# Tuning a minibinder against an Aquitalea monooxygenase

Our target is an antibiotic biosynthesis monooxygenase from Aquitalea.

Target sequence: MSVFIFASLRCLPEYSLALRDAMRDMQRDSLAEAGCEVYQVLQEEGAADVLHVFERYRDMAAVEAHRASAHYQAYRAWVADKLAAPVEVKLLHALD

Starting binder sequence: SAEARRELKRSIIERLIPAAEASPSGKPLSDEQLGEIRALLAELSESDLSELDHAVDANALPFKSADQILEFVRRFVERKKAQ

Here is the predicted structure of the unmutated complex.
Amino acid sequence: MSVFIFASLRCLPEYSLALRDAMRDMQRDSLAEAGCEVYQVLQEEGAADVLHVFERYRDMAAVEAHRASAHYQAYRAWVADKLAAPVEVKLLHALD
Amino acid sequence: SAEARRELKRSIIERLIPAAEASPSGKPLSDEQLGEIRALLAELSESDLSELDHAVDANALPFKSADQILEFVRRFVERKKAQ
């Protein structure tokens, strides 16, 4: 069963451009994962320091593979001291 | 399932304990704070625990203190109760 994730990030203002570039790399690398079906980085209108990510994975095993990936681990370590607030995460399912 | 819920609670706690110790504050979660976190986790469904497990993983390195961790879990549970 497909798993949907919506994540919201707010960075420290001085890192807004760096976060945007890092998330473009995350989008590219995540979409290369066999089980990642959607990874769309979105910027909040009028707030350069706020990004959202809409994600879809084939199943929970694909989510776990994403969490274990080298690119996610490197990103998480890089971003740890650059956020203004905790990452907000929602785990979602499609309504049929 | 009861087994899946137990595993998710364990996974969450196993991430939060080292996160507090590694935080800039350096103070570990107290027994009182851990007790409150366990009680809060007991209120969550399997799907909510799965979401929290993912959120904790995303934030394990960014957490600044044991107090912030407790507040993060409290706010998560409050949000789920409002739905």

Every structure and outcome here is a model's prediction, untested by experiment.

## 1. E51H/D57I

We begin with two acids on the binder's third helix. Glu51 lies against target Lys90 and Leu91 and hydrogen-bonds to the Leu91 backbone. Binder Asp57 forms salt bridges with target Arg67 and Arg76 and a hydrogen bond with Tyr72.

This candidate comes out far behind our baseline, the starting design, in the prediction. It has no reliable pose, so lost polar contacts are only a plausible explanation.

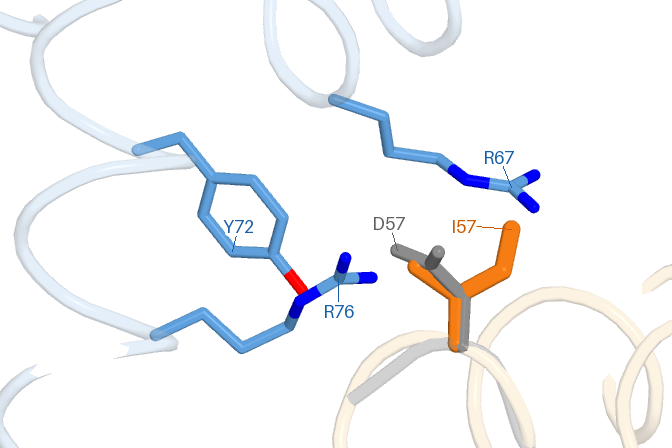
D57I overlaid on the baseline pose, with the old side chain gray, the new one orange, and target Arg67, Tyr72 and Arg76 blue. Throughout, dashed lines are the polar contacts of just the one model drawn; the description keeps to bonds found in a majority of the models.

## 2. E51K

Now we change Glu51 alone, reversing its charge beside target Lys90. The mutation is predicted to be strongly deleterious. The model cannot place the binder with confidence, though repulsion between the lysines could contribute.

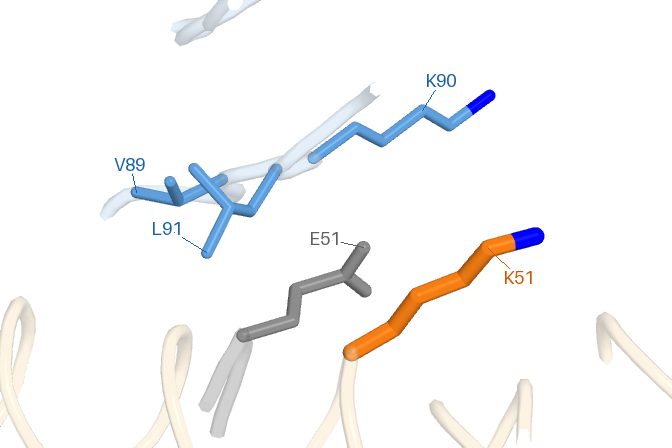
E51K beside target Val89, Lys90 and Leu91.

## 3. E51D

What if we keep the charge but shorten the side chain that reaches target Leu91? By the model, this candidate is much less likely to bind. No dependable pose emerges, but charge alone appears insufficient, and reach probably matters.

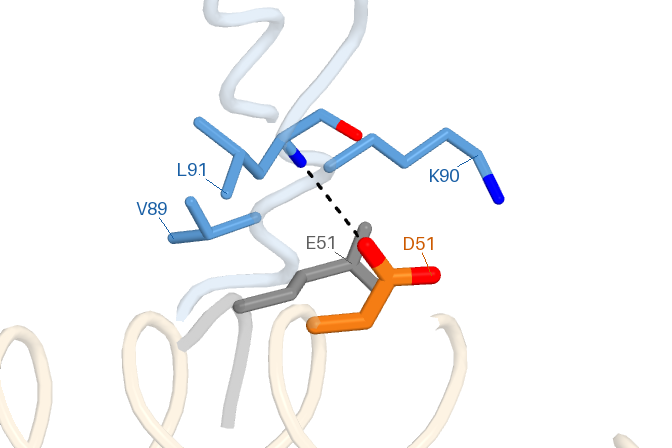
E51D with target Val89, Lys90 and Leu91.

## 4. A58T

Binder Ala58, which only grazes target Tyr72, Arg76, Val87 and Val89, becomes threonine. This is expected to reduce affinity. With the placement uncertain, we can only suspect that a branched side chain fits poorly here.

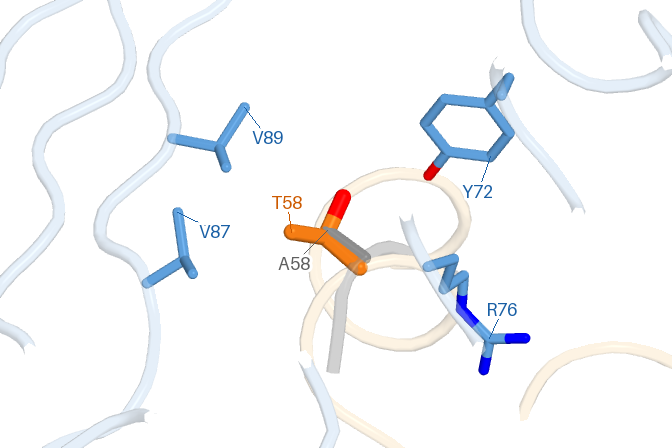
A58T among target Tyr72, Arg76, Val87 and Val89.

## 5. E51L/L61F

Leucine replaces Glu51 beside target Lys90 and Leu91, while phenylalanine replaces Leu61 against target Arg76 and Ala77. The pair comes out behind in the prediction. Leucine's side chain cannot hydrogen-bond, but we have no trustworthy pose and cannot divide the blame.

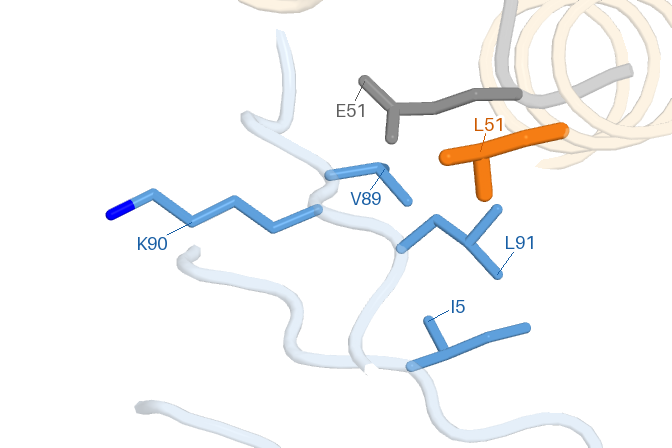
E51L near target Ile5, Val89, Lys90 and Leu91.

## 6. H54K/P62F

Binder His54 rests on target Ile5, Arg67 and Val89, and binder Pro62 on target Ala80. Changing them to lysine and phenylalanine is predicted to be highly deleterious. The pose is unresolved; a positive charge near target Arg67 is one possible cause.

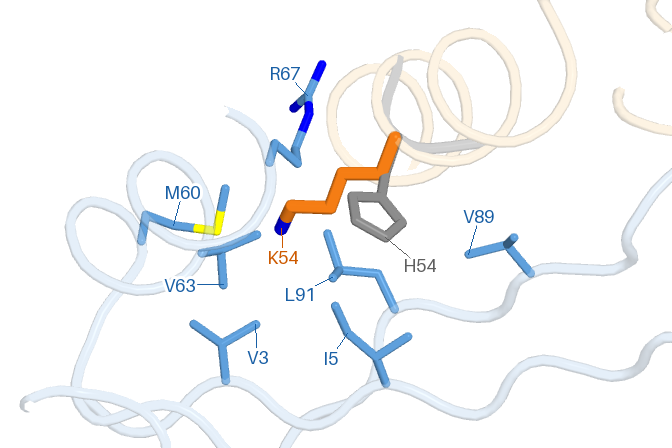
H54K overlaid on the baseline pose, with target residues including Ile5, Arg67, Val89 and Leu91.

## 7. A55F/N59Y

Here we introduce two aromatic rings. Binder Ala55 touches target Val89, while binder Asn59 meets target Pro86 and Val87 and hydrogen-bonds to the Val87 backbone. The mutations are expected to reduce affinity sharply. The model settles on no clear arrangement, perhaps because the rings crowd a close interface.

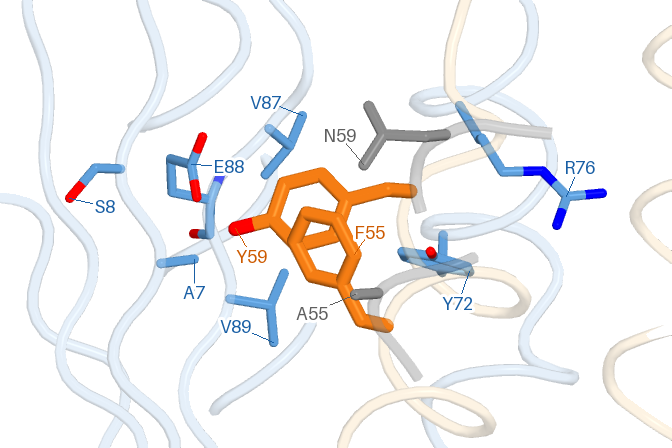
A55F/N59Y overlaid on the baseline pose, with target residues including Tyr72, Arg76, Val87 and Val89.

## 8. H54L

We return to His54, against target Ile5, Arg67 and Val89, and try leucine. This candidate comes out far ahead in the prediction and becomes the baseline. Leu54 contacts target Ile5, Arg67 and Leu91. That largely greasy patch probably suits an aliphatic side chain better than a polar ring.

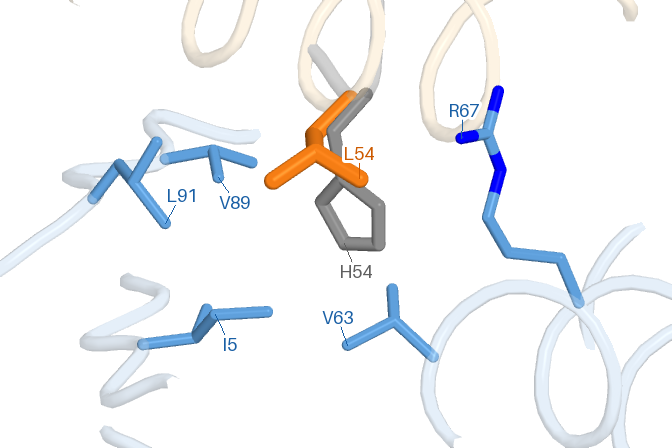
H54L among target Ile5, Val63, Arg67, Val89 and Leu91.

## 9. L54E

Leu54 touches target Arg67 as well as Ile5 and Leu91, so how does glutamate fare? By the model, it makes binding far less likely. Glu54 does form a salt bridge with target Arg67, but it also lies against Ile5, Val89 and Leu91. Burying a charge there presumably costs more than the bridge returns.

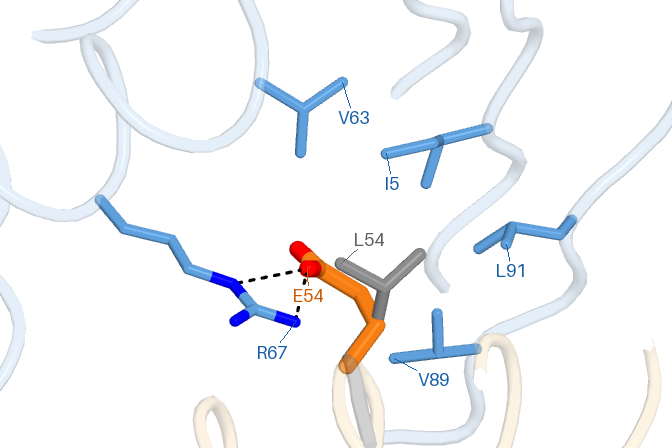
L54E with target Ile5, Val63, Arg67, Val89 and Leu91.

## 10. L54A/N59D

Next we trim Leu54, on the target's Ile5 patch, to alanine and turn Asn59, partner of the target's Val87 backbone, into aspartate. The combination is predicted to be severely deleterious. There is no convincing pose to inspect, but either less hydrophobic contact or the lost amide donor could matter.

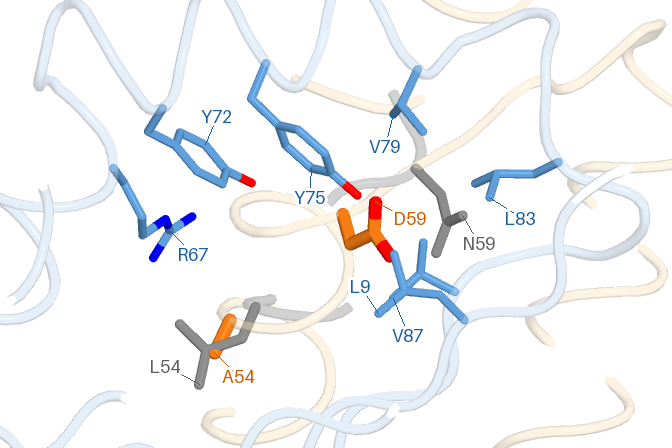
L54A/N59D overlaid on the baseline pose, with target residues including Arg67, Tyr72, Leu83 and Val87.

## 11. L54E/A58Y

Glutamate again replaces Leu54 on that patch, and tyrosine replaces Ala58, which now rests on target Val87. In the prediction, this candidate falls far behind, and its placement is uncertain. L54E alone already carries a large penalty, so we learn little about the tyrosine.

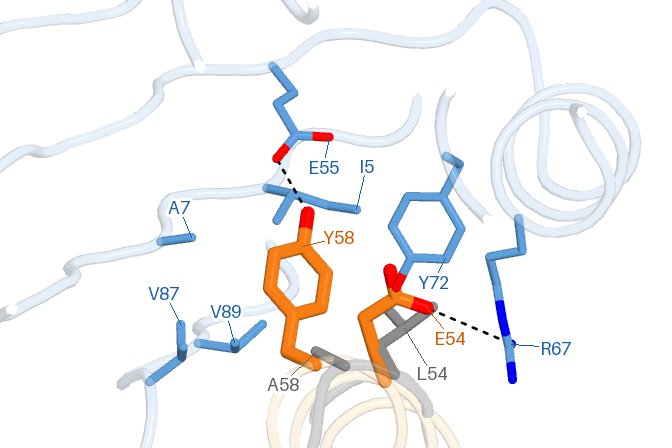
L54E/A58Y with target residues including Ile5, Arg67, Tyr72 and Val87.

## 12. E51Q

Glu51 lies along target Val89, Lys90 and Leu91, and glutamine keeps its length without its charge. The mutation is expected to reduce affinity. Gln51 retains those neighbors and hydrogen-bonds to the target backbone at both Val89 and Leu91, so the loss may reflect weaker attraction to Lys90.

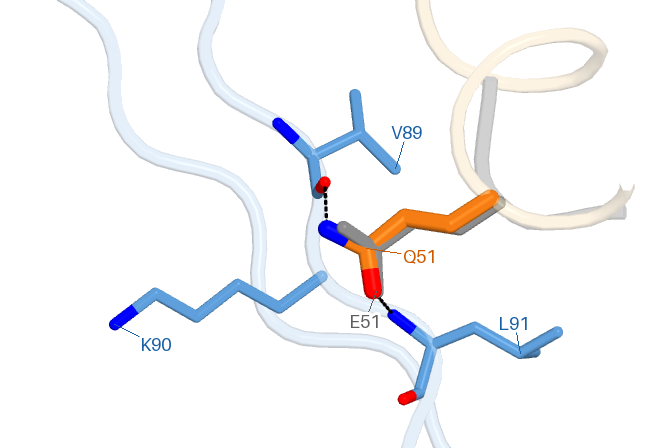
E51Q alongside target Val89, Lys90 and Leu91.

## 13. A58R/K64A

Ala58, against target Val87, becomes arginine, and Lys64, a binder loop residue with no steady target contact, becomes alanine. The model rates this candidate less likely to bind.

Arg58 gains a salt bridge with target Glu55 and touches Tyr72, Val87 and Val89, while binder Ala64 stays unengaged. However, binder Leu61 loses contact with target Arg76. The bulky arginine may disturb nearby packing, though its effect is not isolated.

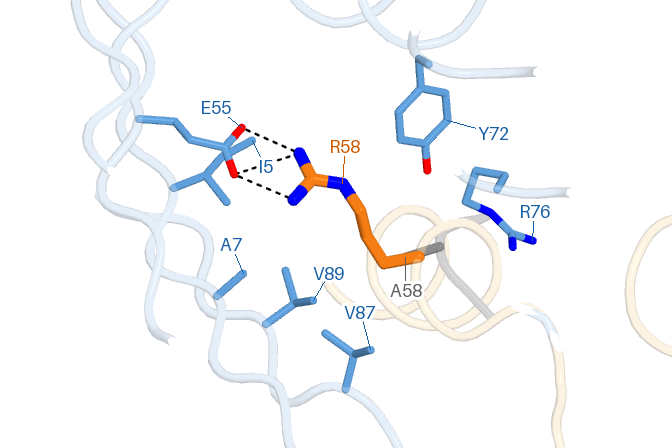
A58R with target residues including Glu55, Tyr72, Arg76 and Val87.

## 14. R15Q/S50M

Arg15, on the binder's first helix, sits near the like-charged target Arg67, and binder Ser50 just brushes target Leu91. Substituting glutamine and methionine is expected to enhance affinity greatly, and both join the baseline.

Met50 nestles against target Met60 and Leu91, while the neutral Gln15 only skims target Arg67. Added hydrophobic contact and relieved repulsion may both help.

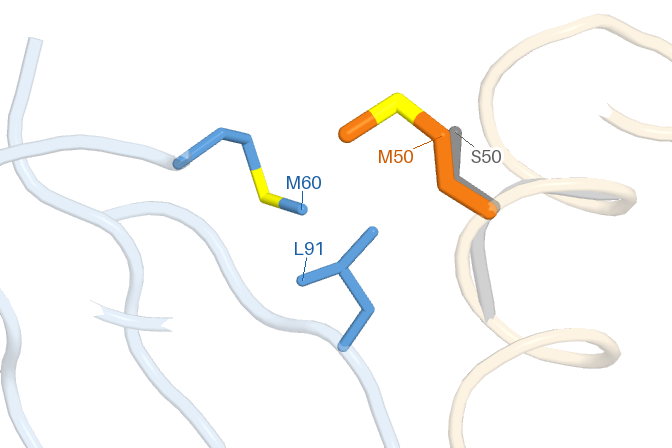
S50M beside target Met60 and Leu91.

## 15. A60Q/P62S

Binder Ala60, which scarcely reaches target Arg76, becomes glutamine, and Pro62, on target Ala80, becomes serine. The pair is predicted to be beneficial, so we carry both forward.

Gln60 hydrogen-bonds to target Arg76, and Ser62 keeps the contact with target Ala80. The gain could come from the new bond, from removing a helical proline, or from both.

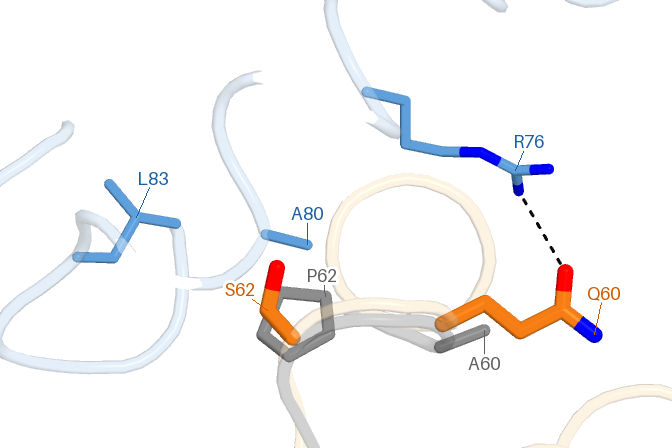
A60Q/P62S with target Arg76, Ala80 and Leu83.

## 16. S62D

Now Ser62, against target Ala80, becomes aspartate. This candidate comes out behind in the prediction. Asp62 still touches that alanine, and binder Glu51 gains contact with target Val89, so the contacts do not explain the decline.

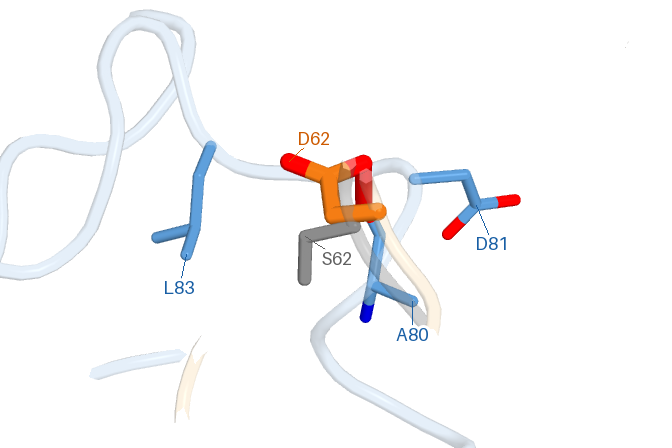
S62D near target Ala80, Asp81 and Leu83.

## 17. A4E/Q68A

Binder Ala4 has no lasting target contact, and binder Gln68 only grazes target Pro86. Changing them to glutamate and alanine is predicted to be neutral, and the baseline stays. Neither new residue holds a contact, which suggests that both positions are peripheral.

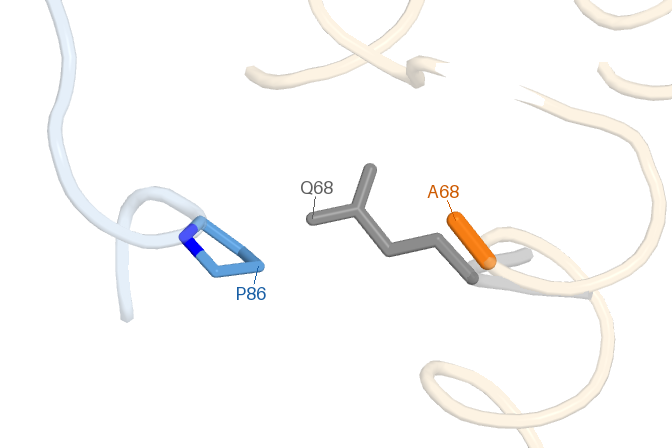
Q68A near target Pro86.

## 18. D57L/F72M

Leucine replaces Asp57, the partner of target Arg67, Tyr72 and Arg76, and methionine replaces binder Phe72, which leans on target Pro86. By the model, this candidate is far less likely to bind.

Leu57 touches the same three residues without the salt bridges or hydrogen bonds, and Met72 makes no steady contact. These losses probably outweigh a new hydrogen bond from binder Ser62 to the target's Ala80 backbone.

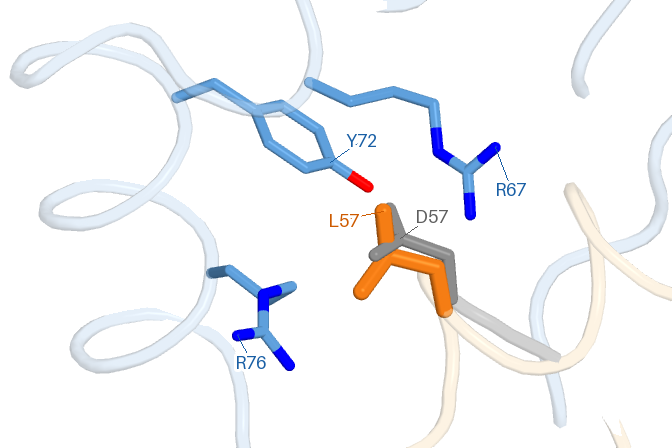
D57L among target Arg67, Tyr72 and Arg76.

## 19. L61K

Leu61, lying against target Arg76 and Ala77, becomes lysine. The prediction puts this candidate about level with the baseline, which we keep. Lys61 still touches target Arg76 despite their like charges, and binder Gln60 loses its hydrogen bond. The contacts leave this tolerance unexplained.

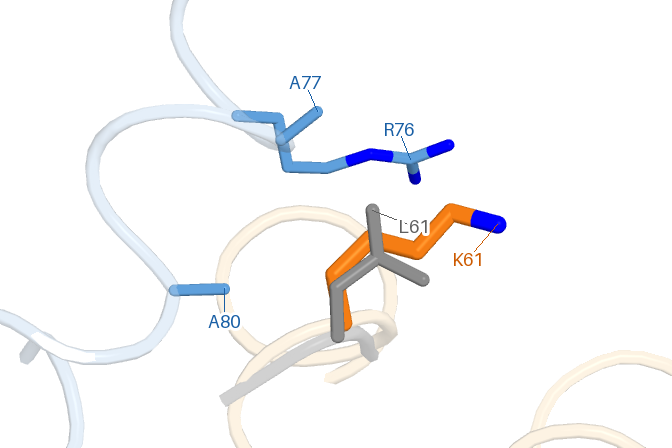
L61K with target Arg76, Ala77 and Ala80.

## What this target wants from a binder

Our best design is candidate 15, which carries R15Q/S50M/H54L/A60Q/P62S and comes out far ahead of the start in the prediction, with a confidently modelled interface.

Final binder sequence: SAEARRELKRSIIEQLIPAAEASPSGKPLSDEQLGEIRALLAELSESDLMELDLAVDANQLSFKSADQILEFVRRFVERKKAQ

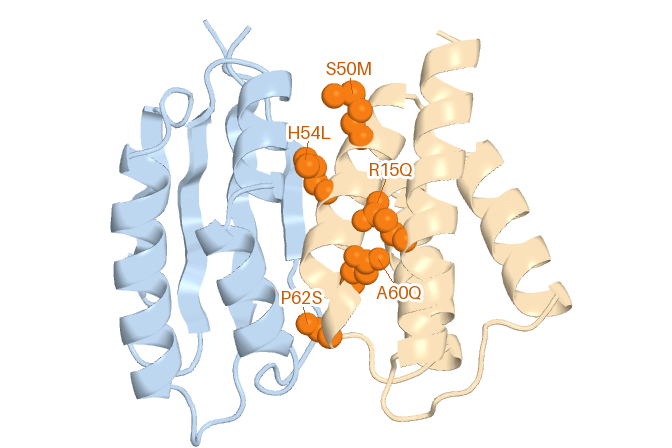
The final complex, with the target pale blue, the binder pale orange, and side chains that differ from the start as orange spheres.

The binder's third helix carries most of the interface. The predictions favor hydrophobic side chains facing target Ile5, Met60 and Leu91: leucine at binder position 54, the clearest single gain, and methionine at 50, tested together with a neutral glutamine at 15.

They also favor specific polar partners. Binder Glu51 outperforms every replacement tried, apparently needing both its length and its charge. Asp57 engages the target's Arg67 and Arg76, and Asn59 the target's Val87 backbone, although both were changed only in paired mutations. Binder Gln60 and Ser62 are favored as a pair.

Elsewhere on the binder, the model prefers a small alanine at 58 and, on weaker evidence, alanine at 55 and phenylalanine at 72, while 61 accepts leucine or lysine. The predictions argue against charge at 54, aspartate at 62 and bulk at 58, and even a new salt bridge does not guarantee a better candidate.